# Fitting an antibody to a DUF4274 domain

How does an antibody hold a surface crowded with charge? On this DUF4274 domain-containing protein from Actinomycetes, acidic loops and helices surrounded a few aromatic and greasy side chains. Burying such charges costs them their water, so a binder must offer something in return. Every structure and outcome here was computed, and none came from an assay.

The target: MHCDDEEFEQLRLLDRLRRDNPVLTAWLTRHSNAFPAWTSRHKGVWDFSLDSLDRLETLVRAAYPGYDEARDGEDGDLLPVAAWYLGEVHNRHFGTSWQYHPDSPTAAGPRIRPFVMPPWERIFDYEDEDGIEDDARPMFTPMEALYRLFVPGTPPLRDGSPYEPTA

The starting antibody Fv: VH: EVQLVESGGGLVQPKGSLKLSCAASGFTFSKKYMNWVRQAPGKGLEWVARIMNKKLSYATYYADSVKDRFTISRDDSQSMLYLQMNNLKTEDTAMYYCVRESKKYSDYRESEILDYWGQGTLVTVSA VL: DIQMTQSTSSLSASLGDRVTISCRASQDIYDYLNWYQQKPDGTVKVLIYYTDNLQSGVPSRFSGSGSGTDYSLTISNLEQEDIATYFCQQNFRLPLTFGGGTKLEIK

Modelled complex:
Amino acid sequence: MHCDDEEFEQLRLLDRLRRDNPVLTAWLTRHSNAFPAWTSRHKGVWDFSLDSLDRLETLVRAAYPGYDEARDGEDGDLLPVAAWYLGEVHNRHFGTSWQYHPDSPTAAGPRIRPFVMPPWERIFDYEDEDGIEDDARPMFTPMEALYRLFVPGTPPLRDGSPYEPTA
Amino acid sequence: EVQLVESGGGLVQPKGSLKLSCAASGFTFSKKYMNWVRQAPGKGLEWVARIMNKKLSYATYYADSVKDRFTISRDDSQSMLYLQMNNLKTEDTAMYYCVRESKKYSDYRESEILDYWGQGTLVTVSA
Amino acid sequence: DIQMTQSTSSLSASLGDRVTISCRASQDIYDYLNWYQQKPDGTVKVLIYYTDNLQSGVPSRFSGSGSGTDYSLTISNLEQEDIATYFCQQNFRLPLTFGGGTKLEIK
């Protein structure tokens, strides 16, 4: 037994703090509100389908010559909404939900990177044969996935999820 | 308990072939990316090959020094990793490690690590 | 390929000392840097991932730092069990590459 009841409760509390993070709520609101104008600036069908991830990948790859330029554009008008869109596609197709770490640098830093994760109720699906030693639910960080499109050998966005599709 | 047990090493002549095996237990093998890493006697570590999981279509990647001579493969039903080594050269002499790859998470950062290593199997390529 | 260089191949230190091991990449690796320990018996384990994150079960006397091309592993309050060879490794892109290793001995 590598995780006692107190340690497990601490994992559950952290999950709740990540879900209920006010910085996350503000980030989600800002980018969901920006999405309609974003779709006007960036031609395409943005229907939150898995097919639209191929379109998102094409858009992002065309916008930057490389990894450094994409990271420098993290606060621009393309990538923040693109990251929000990518996470929303994951939520719809893989049953994930948004989180942001409560101990992350406060909003004073410009580069927050919310992630998605399967819900707490699914934590035992990620238990290994030694039980739950830590929170082993896979994270997916949309902004990081967008930068890594510029790293050779990175899978397509459509195939880059650590999750299995929901039925 | 995570275990990785390599086998199939031995003495082989140049231009010969050898197939290494690695038996995995203590984790869900089919979800993990797997690697081979080697260490020549008295030398440092050298990454050899990676194989992805089923979700990524078992995509494979090789170091240039072994490309087109070595083939990494896996059998998820038996939790086995393999390395087929053809046209062996003396510079392929090394301890070969079966290595599990895991994704680790912190704040807004994630990274792949080589978190569990077997004890290795020795391959000696000598005329 | 990204070449990783550990300029010090061996170090000698006393119990209780603070030791710093350096690692340099041939290009920016954007903090994608891990540290591994290889014991004399050949056993290998990860100590630090993504520059400064301590792997579960690793003593807090180990720490990592750096950015860009220059990275360090620090061992505070050196103990007998820390006799090992330490490797840095970049995982920014394939091929994964390791430093040449720094062998730590207790005098």
């Amino acid at each position: 037994m590598h995780c006692d009841d107190e340690e497990f409760e601490q994992l559950r509390l952290l999950d709740r703090l990540r879900r209920d993070n006010p910085v996350l709520t503000a980030w989600l609101t800002r980018h969901s509100n920006a999405f309609p104008a974003w779709t006007s600036r960036h031609k395409g069908v943005w229907d939150f389908s898995l097919d639209s991830l191929d379109r998102l990948e094409t858009l992002v790859r065309a916008a930057y010559p490389g990894y450094d330029e994409a990271r420098d554009g993290e606060d621009g008008d393309l990538l923040p909404v693109a990251a929000w869109y990518l996470g929303e596609v994951h939520n719809r197709h893989f049953g994930t939900s948004w989180q942001y770490h409560p101990d992350s640098p406060t909003a004073a830093g410009p580069r927050i990177r919310p992630f998605v994760m399967p819900p707490w109720e699914r934590i035992f699906d990620y238990e290994d044969e030694d039980g739950i030693e830590d929170d082993a639910r896979p994270m997916f960080t949309p902004m990081e996935a967008l930068y890594r499109l510029f790293v050779p050998g990175t899978p397509p966005l459509r195939d880059g999820s650590p999750y299995e599709p929901t039925a | 308990e995570v275990q990785l047990v390599e086998s199939g090493g031995g003495l082989v002549q140049p231009k010969g072939s050898l197939k290494l095996s690695c038996a995995a237990s203590g984790f869900t093998f089919s979800k993990k990316y797997m690697n081979w890493v080697r260490q020549a006697p008295g030398k440092g570590l050298e990454w050899v090959a990676r194989i992805m999981n089923k979700k990524l279509s078992y995509a494979t990647y090789y170091a240039d020094s072994v490309k087109d001579r070595f083939t990494i493969s896996r059998d998820d039903s038996q939790s086995m990793l393999y390395l087929q080594m053809n046209n062996l050269k003396t510079e392929d002499t090394a301890m070969y490690y079966c290595v599990r790859e895991s994704k680790k998470y912190s704040d807004y950062r994630e990274s792949e690590i080589l978190d569990y290593w077997g004890q290795g199997t020795l391959v000696t390529v000598s005329a | 390929d990204i070449q990783m260089t550990q300029s010090t191949s061996s170090l000698s230190a006393s119990l209780g000392d603070r030791v710093t091991i350096s690692c340099r990449a041939s290009q920016d690796i954007y903090d994608y840097l891990n540290w591994y320990q290889q014991k004399p018996d050949g056993t290998v384990k990860v100590l630090i991932y993504y520059t400064d994150n301590l792997q579960s079960g690793v003593p807090s006397r180990f720490s990592g730092s750096g950015s860009g091309t220059d990275y360090s592993l620090t061992i505070s309050n050196l103990e007998q069990e820390d006799i090992a060879t330490y490797f840095c490794q970049q995982n920014f892109r394939l091929p994964l590459t390791f430093g040449g290793g720094t062998k730590l001995e207790i005098k």

Numbering runs sequentially along each chain. Initially, heavy-chain CDR-H3 lay against the target's Asp134, Pro138 and Met139, while light-chain aromatics met Tyr67, Asp68, Glu144 and Arg148. Each round mutated the incumbent, the best design so far, and was compared with it.

## Round 1

We begin with heavy-chain Ser106Thr and Asp107Asn plus light-chain Tyr30Arg, which sharply reduced predicted binding. No reliable pose emerged. The two CDR-H3 residues had only grazed the target, whereas Tyr30, in CDR-L1, had rested on the target's Tyr67 and hydrogen-bonded to Asp68. That made the lost ring a plausible, though unisolated, culprit.

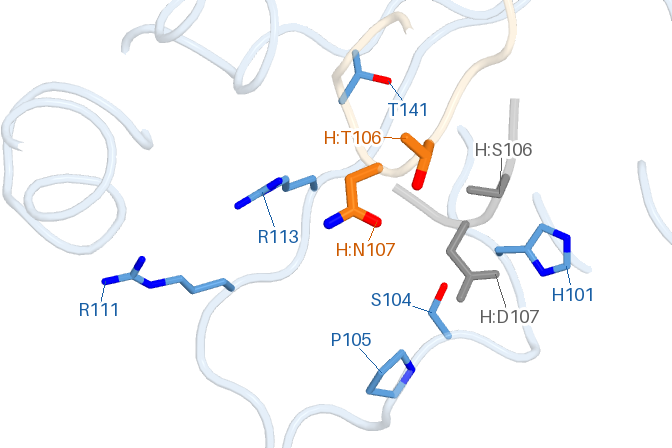
Heavy-chain Asp107Asn and Ser106Thr, overlaid on the earlier pose near target His101, Ser104 and Arg113, with old side chains gray, new ones orange and target residues blue. Dashes in these pictures mark polar contacts in a single prediction; the text counts only contacts that most of the models share.

## Round 2

With heavy-chain Phe27Tyr and light-chain Tyr30Asn, predicted affinity fell steeply, and the antibody could not be placed confidently. Phe27, in CDR-H1, had merely brushed the target's Glu129. Asparagine could still donate a hydrogen bond but offered no ring to the target's Tyr67, which may have mattered more.

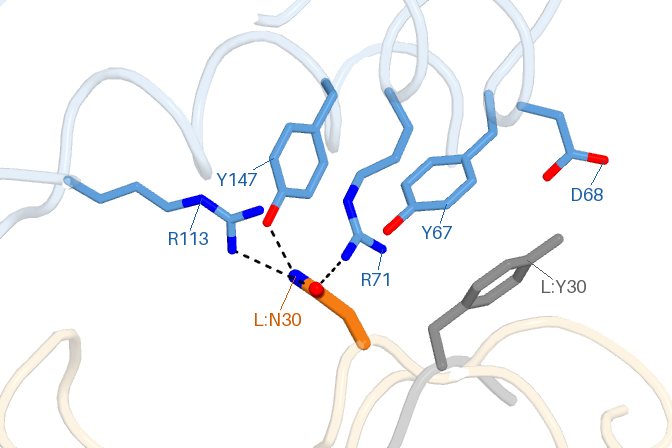
Light-chain Tyr30Asn beside target Tyr67, Asp68 and Arg71.

## Round 3

Heavy-chain Tyr105Phe and Tyr108Arg, both in CDR-H3, made a much poorer predicted binder, with no dependable pose. Tyr105 had covered the target's Pro138 and Met139, and Tyr108 had lightly touched Arg113. Putting one arginine near another might have been repulsive, but the mutations were not separated.

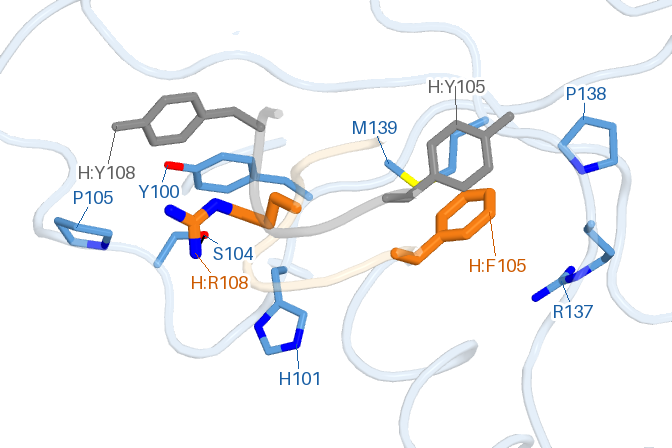
Heavy-chain Tyr105Phe and Tyr108Arg with target His101, Pro138 and Met139.

## Round 4

Heavy-chain Lys55Arg, Tyr105Asp and Asp107Pro were predicted to weaken binding greatly. Lys55, in CDR-H2, had hydrogen-bonded to the backbone of the target's Ser161. With the new pose uncertain, we could only suspect the charge introduced beside the target's Met139, or proline's constraint on CDR-H3. The starting design remained the incumbent.

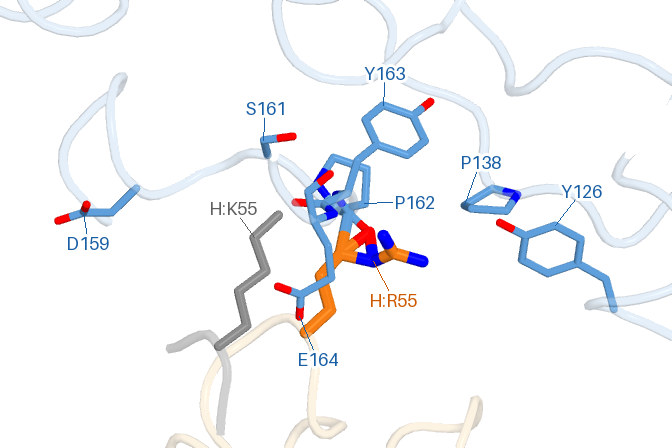
Heavy-chain Lys55Arg near target Ser161, Tyr163 and Glu164.

## Round 5

Heavy-chain Tyr116Arg improved predicted binding and became the incumbent. The tyrosine, at the end of CDR-H3, had made no lasting target contact. Arginine formed a salt bridge with the target's Glu129, so a long, positive side chain apparently turned an idle position into a partner for this acidic loop.

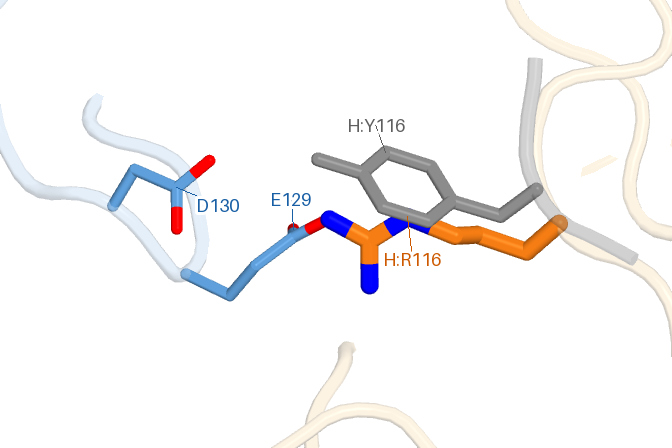
Heavy-chain Tyr116Arg with target Glu129 and Asp130.

## Round 6

Light-chain Arg93Gln left predicted binding essentially unchanged and was not kept. Both side chains only skimmed the target's Val151 and Pro152 from CDR-L3, suggesting the charge did little there. Contacts gained elsewhere, including a salt bridge from heavy-chain Lys104 to the target's Asp134, brought no net benefit.

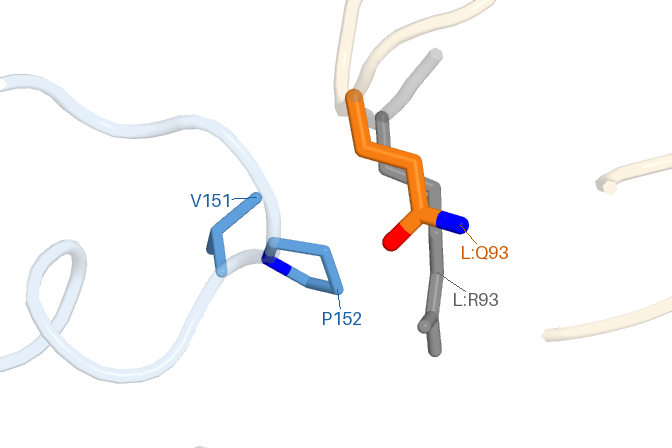
Light-chain Arg93Gln beside target Val151 and Pro152.

## Round 7

Predicted affinity dropped sharply with heavy-chain Glu110Gln alone, and no convincing pose remained. This CDR-H3 glutamate had made only glancing contact with the target's Met139. The contacts did not explain so large an effect from swapping an acid for its amide.

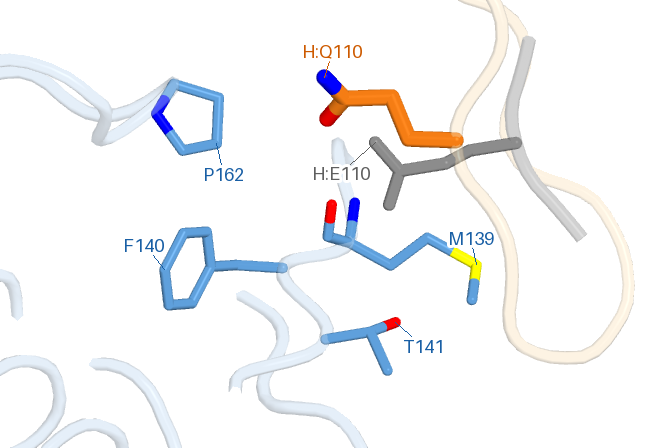
Heavy-chain Glu110Gln near target Met139, Phe140 and Thr141.

## Round 8

Heavy-chain Tyr105Leu and Tyr108His, together with light-chain Ser56Arg, reduced predicted binding. Leucine nestled against the target's Phe115, Met117 and Met139, and the arginine, in CDR-L2, formed a salt bridge with Glu7. But histidine gave up Tyr108's packing against the target's His101, Ser104 and Phe115.

The pose shifted, too, costing heavy-chain Arg100 its salt bridge to the target's Glu129 and Lys55 its bond to Ser161. Attractive new contacts seemingly could not repay those losses.

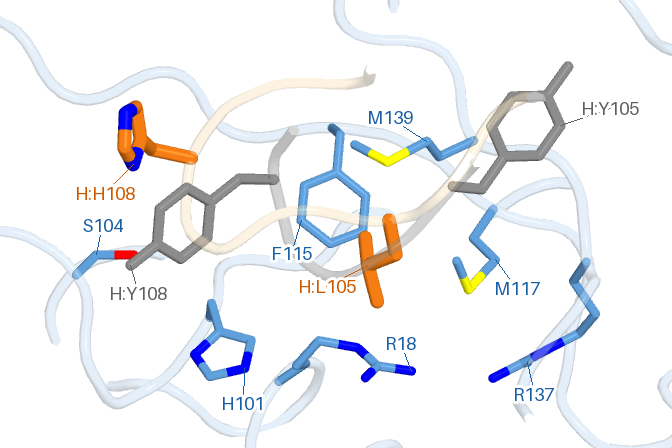
Heavy-chain Tyr108His and Tyr105Leu among target His101, Phe115, Met117 and Met139.

## Round 9

Heavy-chain Tyr105Phe and Asp107Asn with light-chain Tyr32Phe gave a far poorer predicted binder whose pose was unresolved. These looked like gentle changes. Yet Tyr32, in CDR-L1, had hydrogen-bonded to the target's Glu144 and Arg148, and phenylalanine lacks the hydroxyl for that job. That loss may have contributed.

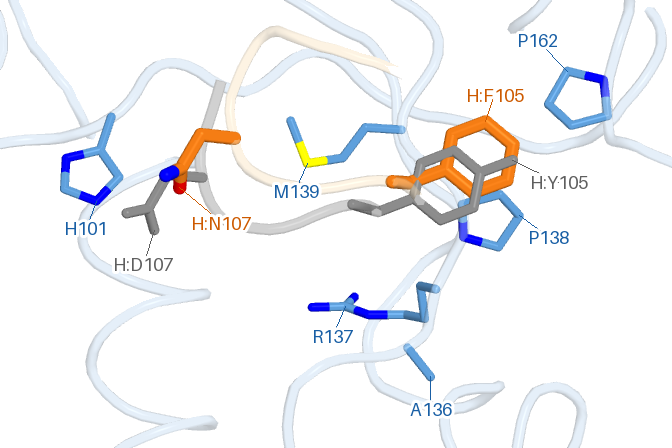
Heavy-chain Tyr105Phe and Asp107Asn near target His101, Pro138 and Met139.

## Round 10

Predicted affinity rose with heavy-chain Arg100Phe, Tyr105Asn and Asp107Glu, and all three were carried forward. Where tyrosine had simply packed, Asn105 hydrogen-bonded to the backbone of the target's Asp135 and Arg137 while still touching Met139. The longer Glu107 settled against the target's His101.

Meanwhile, heavy-chain positions 100 and 116 both lost their salt bridges to the target's Glu129, although heavy-chain Lys32 gained one. Had all three mutations helped?

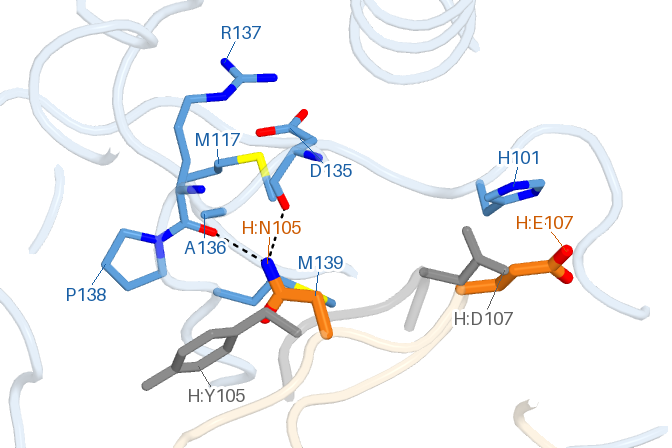
Heavy-chain Tyr105Asn and Asp107Glu with target His101, Asp135, Arg137 and Met139.

## Round 11

The reversion, heavy-chain Phe100Arg, was predicted to strengthen binding and gave a new incumbent. Phenylalanine had scarcely reached the target's Glu129. Now Arg100 and Arg116 both paired with it again, while heavy-chain Lys32 let go. The previous gain therefore seemed to have come from Asn105, Glu107 or both, despite the phenylalanine.

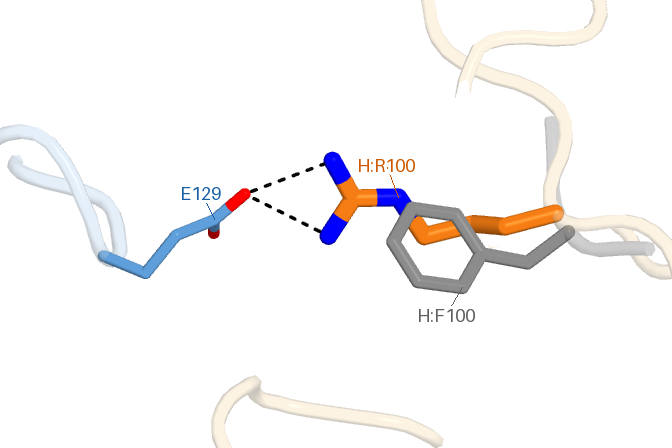
Heavy-chain Phe100Arg beside target Glu129.

## Round 12

A second reversion, heavy-chain Asn105Tyr, greatly reduced predicted binding. The ring returned to the target's Pro138 and Met139, but the hydrogen bond to Arg137's backbone disappeared. This single change suggested that a compact amide suited the loop's exposed backbone better than a bulky ring, at least alongside heavy-chain Glu107. Asparagine stayed.

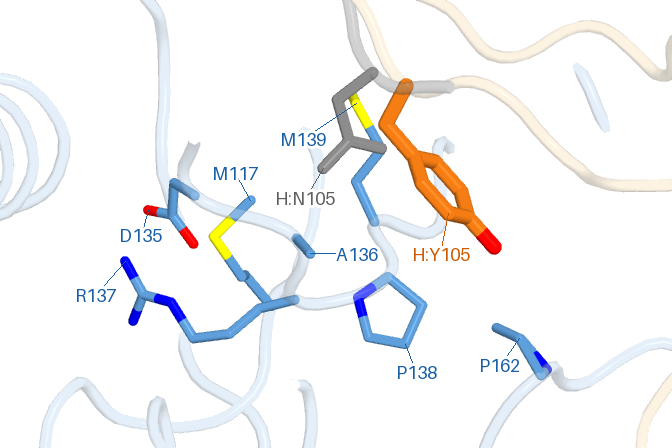
Heavy-chain Asn105Tyr with target Asp135, Arg137, Pro138 and Met139.

## Round 13

Heavy-chain Lys32Tyr and Arg109Ile plus light-chain Ser56Tyr produced a better predicted binder, which took over as incumbent. Ile109 replaced a salt bridge to the target's Glu144 with packing. Tyr56 traded serine's hydrogen bond to the target's Glu133 for packing there and a bond to Glu7. Heavy-chain Tyr32 made only faint contact.

Nearby, heavy-chain Tyr108 gained a hydrogen bond to the target's Arg113. Closer fit may have outweighed the lost charge pair, though no single mutation could be credited.

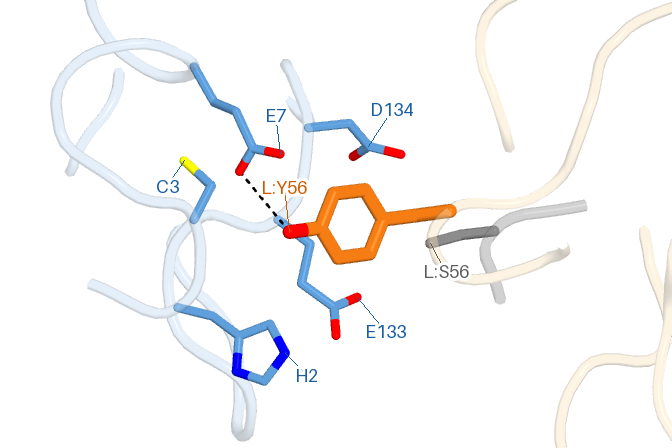
Light-chain Ser56Tyr near target Glu7, Glu133 and Asp134.

## Round 14

Light-chain Tyr32Arg sent predicted affinity far down and left the pose in doubt. Tyrosine had hydrogen-bonded to the target's Glu144 while lying against Arg148. Arginine might have complemented the first, but probably repelled the second. A neutral, polar ring could accommodate both.

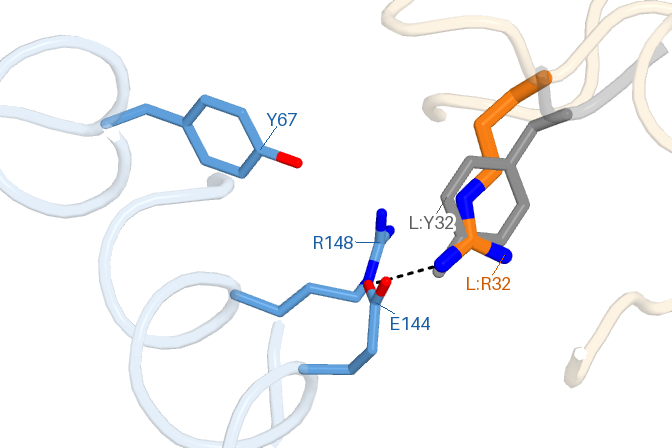
Light-chain Tyr32Arg with target Tyr67, Glu144 and Arg148.

## Round 15

Heavy-chain Leu56Asn with light-chain Tyr32Ala was also predicted to weaken binding severely. The antibody adopted a different pose, in which neither new residue held the target. Leu56 had only grazed the target's Asp159, so stripping away Tyr32's ring and hydroxyl seemed the likelier cause.

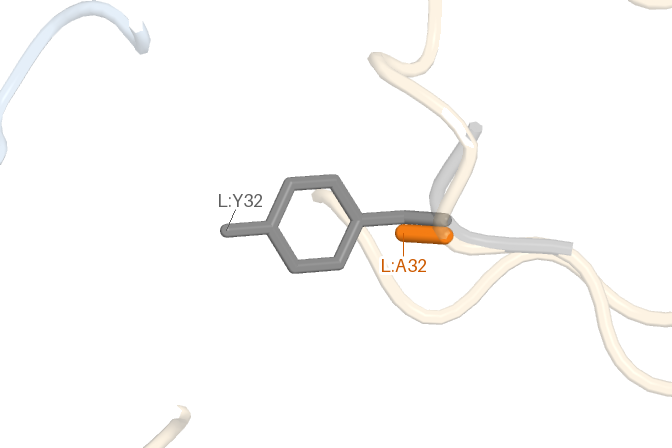
Light-chain Tyr32Ala, with the old binder overlaid on the new pose and no target residue near enough to draw.

## Round 16

Heavy-chain Glu110Gln and light-chain Arg93Gln together improved predicted binding and were adopted. Gln110 packed against the target's Met139 in place of glutamate's backbone hydrogen bond, while Gln93 loosened contact with Pro152.

Remember that, singly and in an earlier incumbent, the first had been very damaging and the second neutral. The contacts did not explain the reversal; the pairing or the remodelled CDR-H3 may have been responsible.

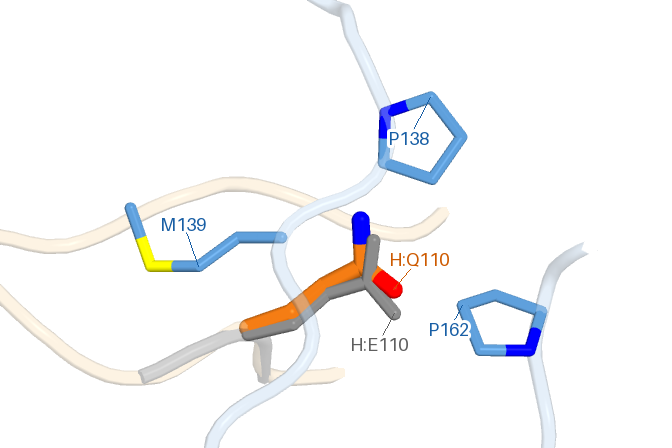
Heavy-chain Glu110Gln near target Pro138, Met139 and Pro162.

## Round 17

Heavy-chain Lys104Ser and Gln110Trp with light-chain Tyr30Asp made a far poorer predicted binder, lacking a trustworthy pose. Serine removed the charge paired with the target's Asp134, tryptophan added bulk where glutamine had met Met139, and aspartate put an acid where tyrosine had bonded to Asp68. Any of these could have hurt.

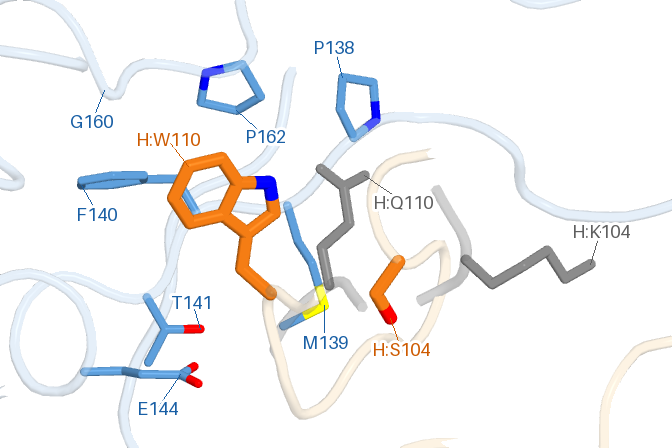
Heavy-chain Gln110Trp and Lys104Ser near target Pro138, Met139 and Glu144.

## What this target wants

The best design came from round 16, with a confidently modelled interface and much stronger predicted binding than the start. It carried heavy-chain Lys32Tyr, Tyr105Asn, Asp107Glu, Arg109Ile, Glu110Gln and Tyr116Arg, plus light-chain Ser56Tyr and Arg93Gln.

Its sequences: VH: EVQLVESGGGLVQPKGSLKLSCAASGFTFSKYYMNWVRQAPGKGLEWVARIMNKKLSYATYYADSVKDRFTISRDDSQSMLYLQMNNLKTEDTAMYYCVRESKKNSEYIQSEILDRWGQGTLVTVSA VL: DIQMTQSTSSLSASLGDRVTISCRASQDIYDYLNWYQQKPDGTVKVLIYYTDNLQYGVPSRFSGSGSGTDYSLTISNLEQEDIATYFCQQNFQLPLTFGGGTKLEIK

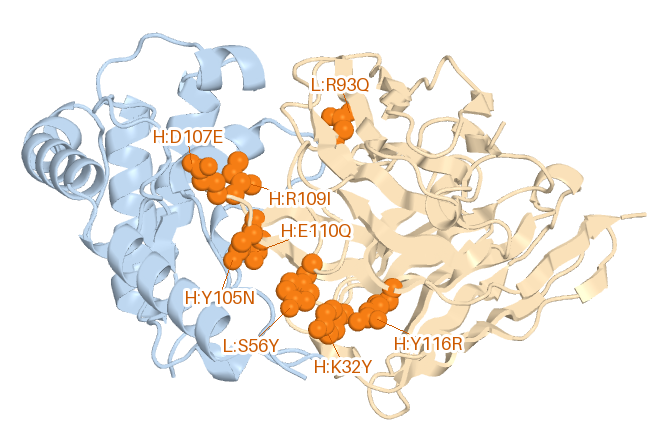
The final complex, with the target pale blue, the binder pale orange and side chains differing from the start as orange spheres.

So what did the predictions favor? First, positive charge facing the target's acidic loop: heavy-chain Arg100 and Arg116 at Glu129, with Arg116 also reaching Asp130. Heavy-chain Lys104 paired with Asp134, though it was never tested alone.

Second, they favored a small amide at heavy-chain 105, bonding to the target's backbone beside Met139. Around it, heavy-chain Glu107 met His101 and Ser104, Tyr108 met Arg113, and Ile109 met Glu144, with support only from combined mutations.

Third, they favored light-chain tyrosines at 30, against the target's Tyr67 and Asp68, and at 32, by Glu144. Every variant replacing either was a far poorer predicted binder. Light-chain Phe92, never varied, also lay against the target's Tyr67.

The predictions argued against losing those tyrosines, restoring tyrosine at heavy-chain 105, or placing positive charge beside the target's Arg148. They favored glutamine at heavy-chain 110 only in the right company, so a mutation was best judged in the design that would carry it.